# Fitting a helical minibinder to a GntR family transcriptional regulator

The surface covered by this 86-residue minibinder is a mostly helical face of a GntR family transcriptional regulator. It is built from leucine, valine, proline and tyrosine side chains, with glutamates and arginines around them.

Target sequence: MTTVEPLGAVRERVLSSLRQEIIAGRLLPGDRLVERELAERFGVSRVPVREAIRALVTEGFVLFETPRRTVVRRLTPTDVAELFELREALEVYATGLAAQRATRADLAELEELLDQAAEATDADDAEAITDINTRFHDRVLAMAGNSLLISVMEPVDGRLRWLTRQNEEWPQLLAEHRELYAAIASGNRERARAHALAHVQANYRSTVRHLFGSNTDSGAEAEAGTGTGITEEA

Starting binder sequence: DDDDDDDDDDNEKVIKAIDAQFARAENALEKVKKNGDEELARELEDLLMSLFMFILQAFQQGKISLRQFAKFLIRLVAIMERLDSQ

All structures and changes in binding described here were predicted computationally, and none was confirmed by measurement.

In the starting model, the binder's second helix laid Met49, Phe52 and Leu56 along the target stretch from Leu148 to Pro155. Its third helix ran from the target's Glu82, past Leu86 and Ala89, to Tyr93 and Arg193. A script chose the substitutions, and each mutant was compared with its parent, the best design up to that point.

## L73F

According to the structural model, L73F decreased binding to the target. The binder's Leu73, on the third helix, had packed against the target's Leu86 and Val152. The mutant could not be placed reliably, so its contacts are unknown. Phenylalanine keeps the hydrophobic character, but its rigid ring may have been too bulky for the space. Leu73 stayed.

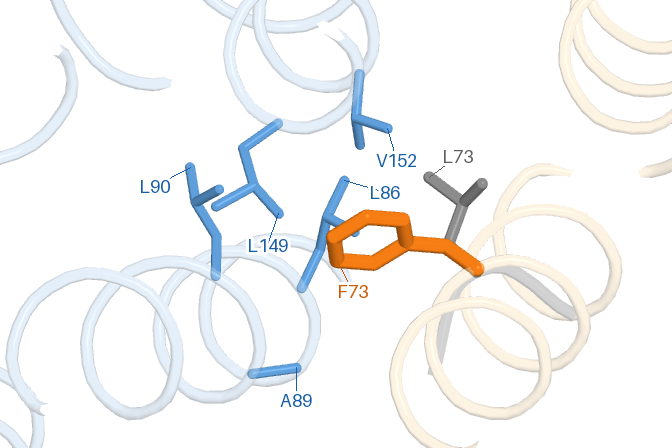
The L73F site with target Leu86, Ala89, Leu90, Leu149 and Val152; in the close-ups the old side chain is gray, the new one orange and the target's residues blue. Dashes in these pictures mark polar contacts in a single prediction; the description keeps to bonds found in a majority of the models.

## F69R and M80F

After F69R and M80F, the binder was predicted to bind far more loosely. In the parent's third helix, Phe69 had only grazed the target's Leu86 and Val156, while Met80 nestled against Tyr93, Leu148 and Leu149. No trustworthy pose emerged for the mutant. A charge beside hydrophobic residues could have been responsible, as could a stiff ring in place of a flexible methionine. Both substitutions were dropped.

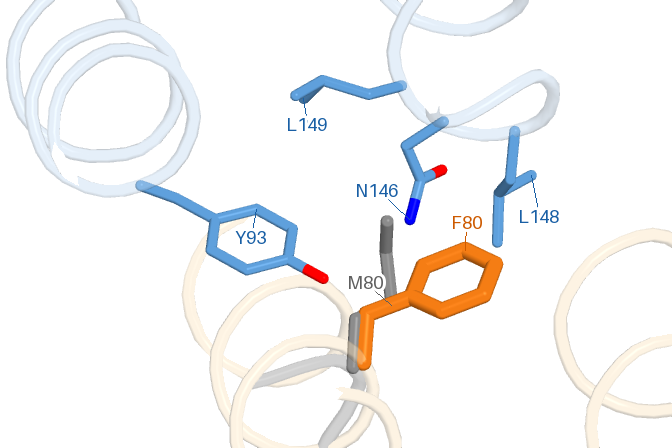
M80F, laid onto the parent's pose, with target Tyr93, Asn146, Leu148 and Leu149.

## R67A

For the R67A mutant, the predicted strength of binding grew. Arg67, early in the third helix, had rested on the target's Glu82 without forming a salt bridge, and alanine merely brushed Asp79 and Glu82. The gains came elsewhere: the binder's Phe59, Leu66 and Ala70 picked up the target's Arg73, Asp79 and Glu82, respectively. Removing a long, unpaired side chain may have let its neighbors settle. This mutant became the parent.

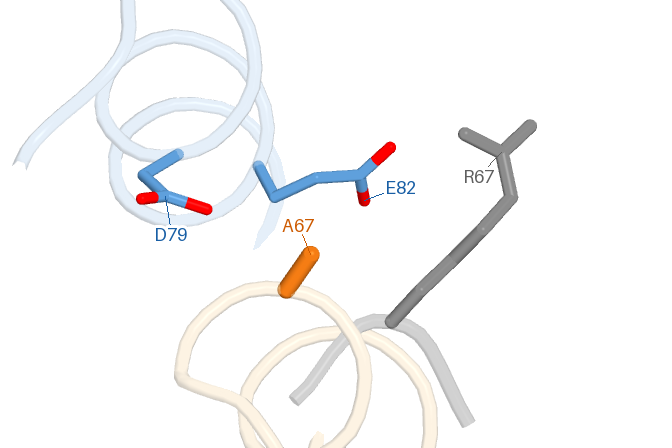
R67A beside target Asp79 and Glu82.

## A67M and L73H

In this model, A67M with L73H appeared to leave the binder much worse at binding the target. Ala67 had been at the fringe near the target's Glu82, and Leu73 against Leu86 and Val152. The mutant's pose was too uncertain to read. Histidine's polar ring seems a poor match for those aliphatic partners, which would fit the earlier result with phenylalanine, but the methionine may also have contributed. Neither was kept.

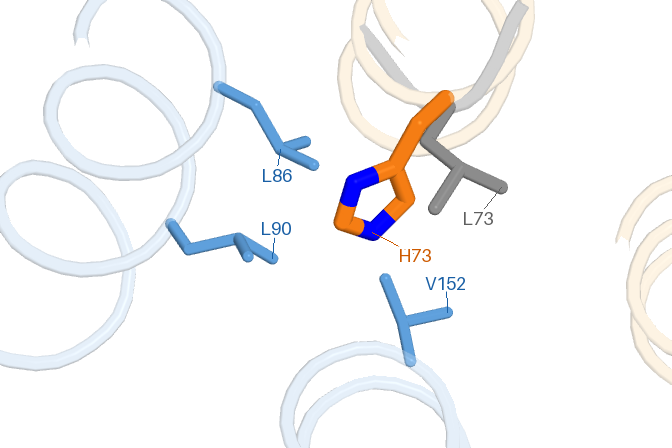
L73H, superimposed on the parent's pose, with target Leu86, Leu90 and Val152.

## M49I and F52S

Honestly, the M49I and F52S mutant looked like a wash in the prediction. On the second helix, Ile49 kept methionine's contact with the target's Leu148 but lost Ser151. Phe52 had covered Ser151, Val152 and Pro155, whereas the small serine packed only on Leu148.

The whole binder also shifted. Its Phe59 left the target's Arg73 for Thr58 and Pro155, and its Leu66 came away from Asp79 and Leu83. The new seating may have compensated for the missing ring, so this did not show that Phe52 was dispensable in the original pose. The parent was retained.

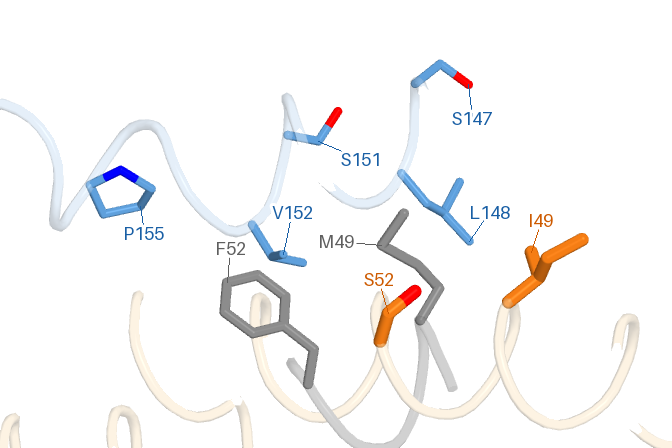
F52S and M49I with target Ser147, Leu148, Ser151, Val152 and Pro155.

## E81D

From what the model said, E81D likely enhanced binding. Glu81, late in the third helix, had packed on the target's Tyr93 and formed a salt bridge with Arg193. Aspartate kept those interactions and also paired with Arg189, so the shorter side chain seems to have held its carboxylate in a better place between the arginines.

The binder's Ile74 and Asp84 gained packing on the target's Ala89 and Leu97, respectively. At the other end, Phe59 lost the target's Arg73, and Leu66 lost Asp79 and Leu83. Asp81 was carried forward.

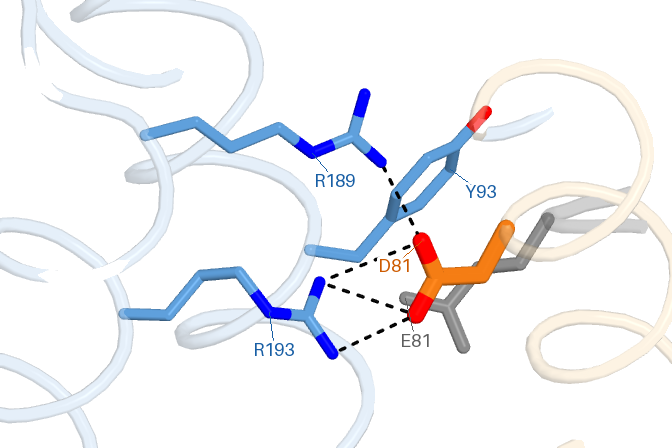
E81D with target Tyr93, Arg189 and Arg193.

## L66Q and A67R

According to the structural model, L66Q together with A67R increased binding. Gln66 lay against the target's Arg159, as leucine had, but offered a polar amide better suited to a charged neighbor. Arg67 now packed on Glu82 and formed a salt bridge with it, while the binder's Leu73 lost touch with the target's Leu86.

This undid R67A, which had itself been favorable. The starting arginine had made no salt bridge, so its value plausibly depends on whether its surroundings allow that pairing. The share owed to each substitution could not be separated, and both entered the parent.

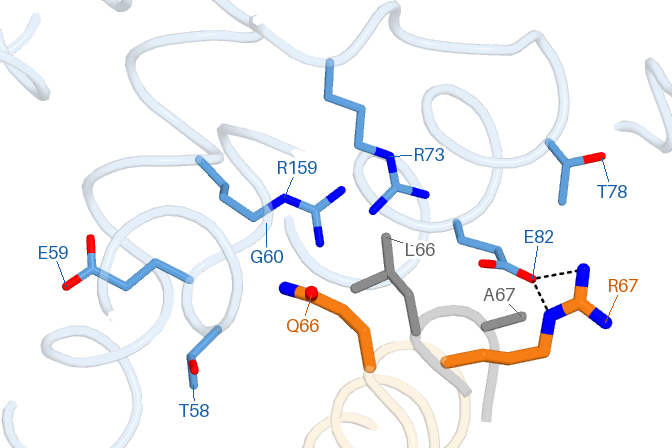
L66Q and A67R with target Thr58, Glu59, Gly60, Arg73, Thr78, Glu82 and Arg159.

## F59Y

After F59Y, the binder was expected to bind about as before. Phe59, on the second helix, had only skimmed the target's Thr58, and tyrosine made a hydrogen bond to that residue's backbone. Elsewhere, the binder's Met49 gained the target's Ser151 and Met80 lost Leu149. A peripheral hydrogen bond often does little more than replace one to water, which may be why it brought no clear benefit. Phe59 remained.

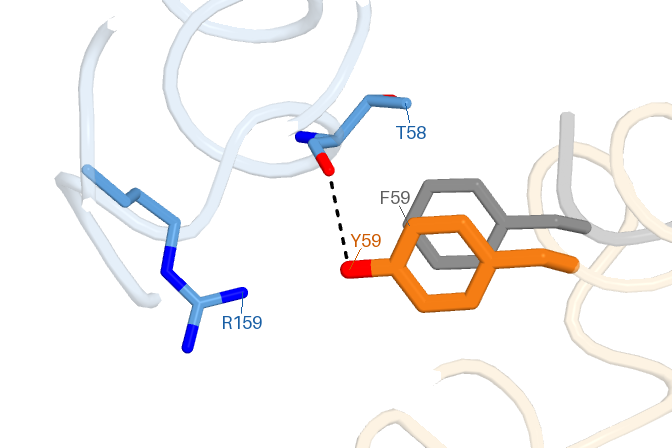
F59Y with target Thr58 and Arg159.

## F52L

For the F52L mutant, the computed strength of binding shrank sharply. Phe52 had spanned the target's Leu148, Ser151, Val152 and Pro155, and leucine reached all but the proline. A new hydrogen bond from the binder's Gln66 to the target's Arg73, and renewed packing of Leu73 on Leu86, did not make up for it.

Aromatic rings stack well on proline, and that was probably what leucine lacked. Serine had been tolerated here, but only alongside M49I and in a shifted pose where Phe59 reached Pro155. The parent kept Phe52.

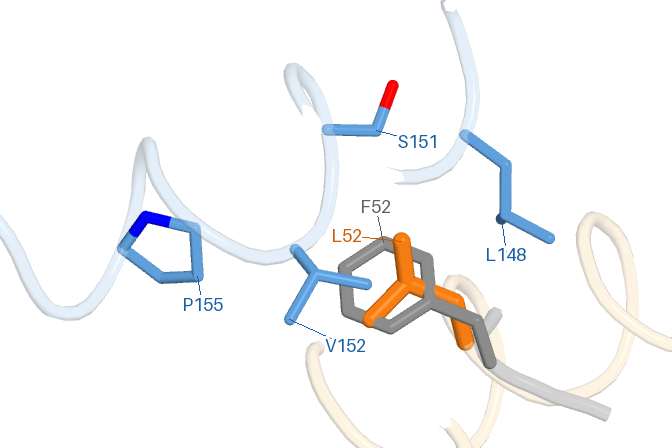
F52L against target Leu148, Ser151, Val152 and Pro155.

## S85Y

In this model, S85Y appeared to leave the binder no better or worse at binding the target. Ser85, at the end of the third helix, had been in marginal contact with the target's Arg189, and tyrosine packed against it. Rings can lie favorably on arginine, but so near the binder's terminus the contact may have been too exposed or mobile to matter. It was not adopted.

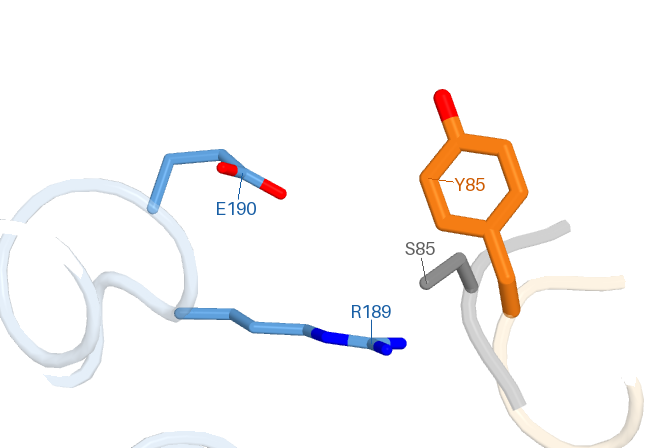
S85Y near target Arg189 and Glu190.

## D81R

Honestly, the D81R mutant looked like a step backward in the model. Arginine still packed on the target's Tyr93, but aspartate's salt bridges to Arg189 and Arg193 were gone. The binder's Leu73 regained the target's Leu86, to no net benefit. With glutamate workable and aspartate better, the simplest reading was that this position needs a negative charge. Asp81 stayed.

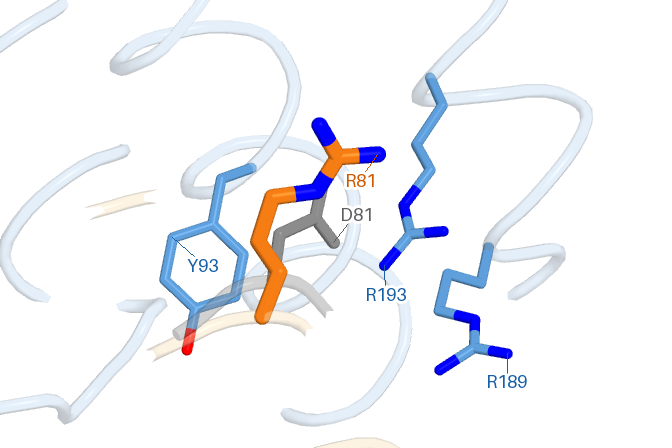
D81R with target Tyr93, Arg189 and Arg193.

## F52L and F69K

From what the model said, F52L with F69K likely diminished binding a great deal. Leu52 held the target's Ser151 and Val152 but gave up Leu148 and Pro155. Phe69 had also packed on Pro155 in this parent, and lysine hardly reached it. The binder's Gln66 lost the target's Arg159, while Met49 gained Ser151.

Taking both rings away from the proline looked costly, but F52L alone had already caused a large predicted loss, so the lysine's own effect remained unclear. The pair was discarded.

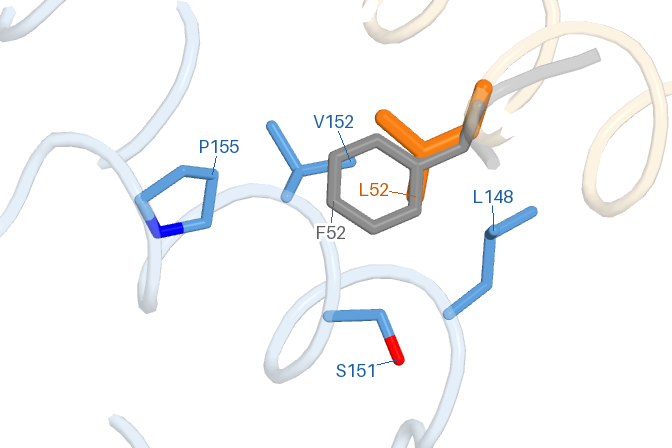
The F52L substitution with target Leu148, Ser151, Val152 and Pro155.

## M80L and D81K

According to the structural model, M80L with D81K greatly decreased binding. Leu80 touched the target's Tyr93 and Leu148 but missed Leu149, which the longer methionine had reached. Lys81 still packed on Tyr93, but forfeited the salt bridges and put a positive charge close to Arg193.

The binder's Phe52 and Val77 also lost the target's Leu148 and Ala89, while Met49 and Leu73 gained Ser151 and Leu86. Charge repulsion would fit the D81R result, although poorer packing at position 80 could have added to the damage. Neither substitution was retained.

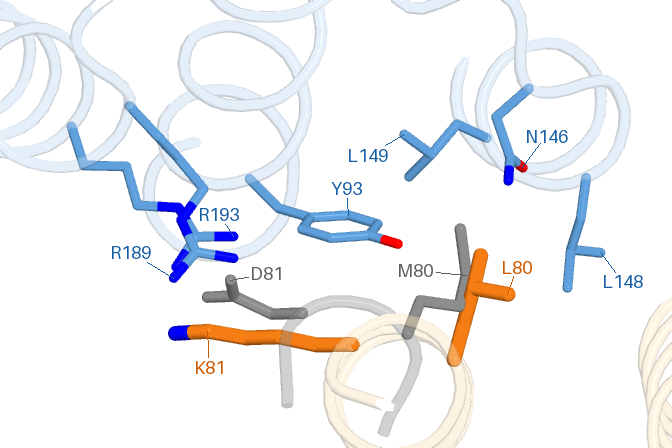
M80L and D81K with target Tyr93, Asn146, Leu148, Leu149, Arg189 and Arg193.

## M49R and Q61R

After M49R and Q61R, both on the second helix, the binder was predicted to bind more tightly. Arg49 preserved methionine's packing on the target's Leu148 and added a hydrogen bond to Ser147, though the binder's Leu48 lost its contact with Leu148. Arginine's aliphatic stem and polar tip seem well suited to such a border between greasy and polar surface.

Position 61 made no lasting target contact as either glutamine or arginine. The visible gain was therefore at 49, but an indirect contribution from Arg61 could not be excluded. Both were carried forward.

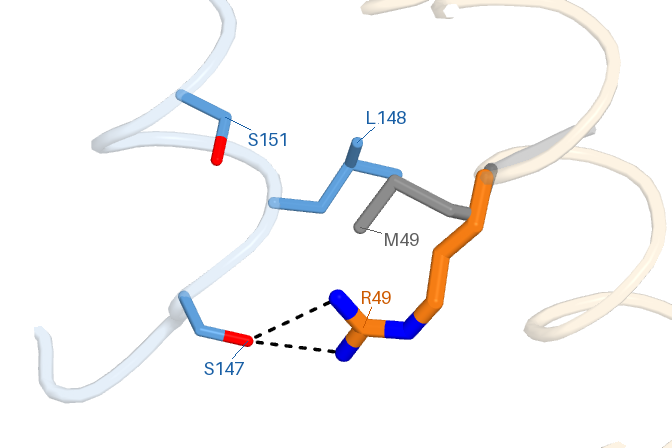
M49R with target Ser147, Leu148 and Ser151.

## L76Q

For the L76Q mutant, the modelled strength of binding fell. Leu76, on the third helix, had just grazed the target's Val152, and glutamine was as tenuously in touch with Leu148. The binder's Val77 even gained packing on the target's Leu90. These contacts did not explain the loss; perhaps the leucine supported the binder's own packing. Leu76 was kept.

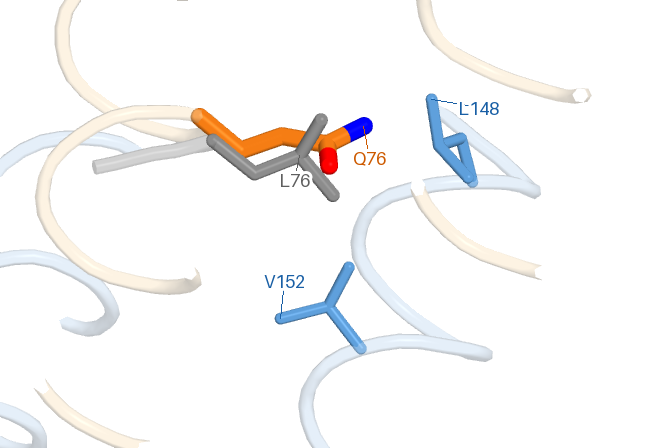
L76Q near target Leu148 and Val152.

## The final design

The best design was the mutant that introduced M49R and Q61R. It differed from the start by M49R, Q61R, L66Q and E81D, with position 67 back at arginine. Its predicted binding was far better than the starting binder's, and its interface was modelled with confidence.

Final binder sequence: DDDDDDDDDDNEKVIKAIDAQFARAENALEKVKKNGDEELARELEDLLRSLFMFILQAFQRGKISQRQFAKFLIRLVAIMDRLDSQ

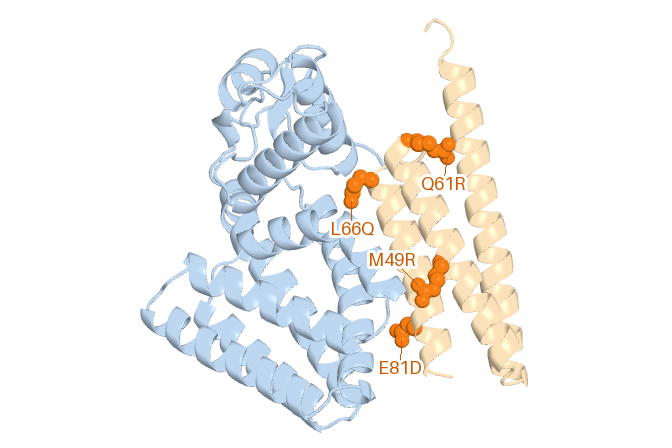
The whole final complex, with the target pale blue, the binder pale orange and the side chains that differ from the start shown as orange spheres.

## What this target wants from a binder

The predictions favor a closely fitted hydrophobic center. On the binder, that means phenylalanine at 52 spanning the target's Leu148, Ser151, Val152 and Pro155, with Leu56 and Phe69 also on the proline. It means leucine at 73 against Val152, and probably methionine at 80 reaching Tyr93, Leu148 and Leu149. The binder's Ile74 and Val77, never varied, covered the surface from the target's Glu85 to Tyr93.

Around that center they favor complementary polar groups, most clearly a short acidic side chain at binder position 81 facing the target's Arg189 and Arg193. The neighboring Asp84, also never varied, hydrogen-bonded to Tyr93. The binder's Arg49 at the target's Ser147 and Leu148, Gln66 at Arg159 (hydrogen-bonded in the final model) and Arg67 at Glu82 fit the same pattern, though each of these entered the final design in a paired substitution.

The predictions argue against a positive charge at binder position 81, leucine at 52, a ring at 73 and glutamine at 76. Basic residues at 69 appeared only in double mutants that fared badly and remain suspect. Tyrosines at the peripheral positions 59 and 85 added contacts without improving predicted binding.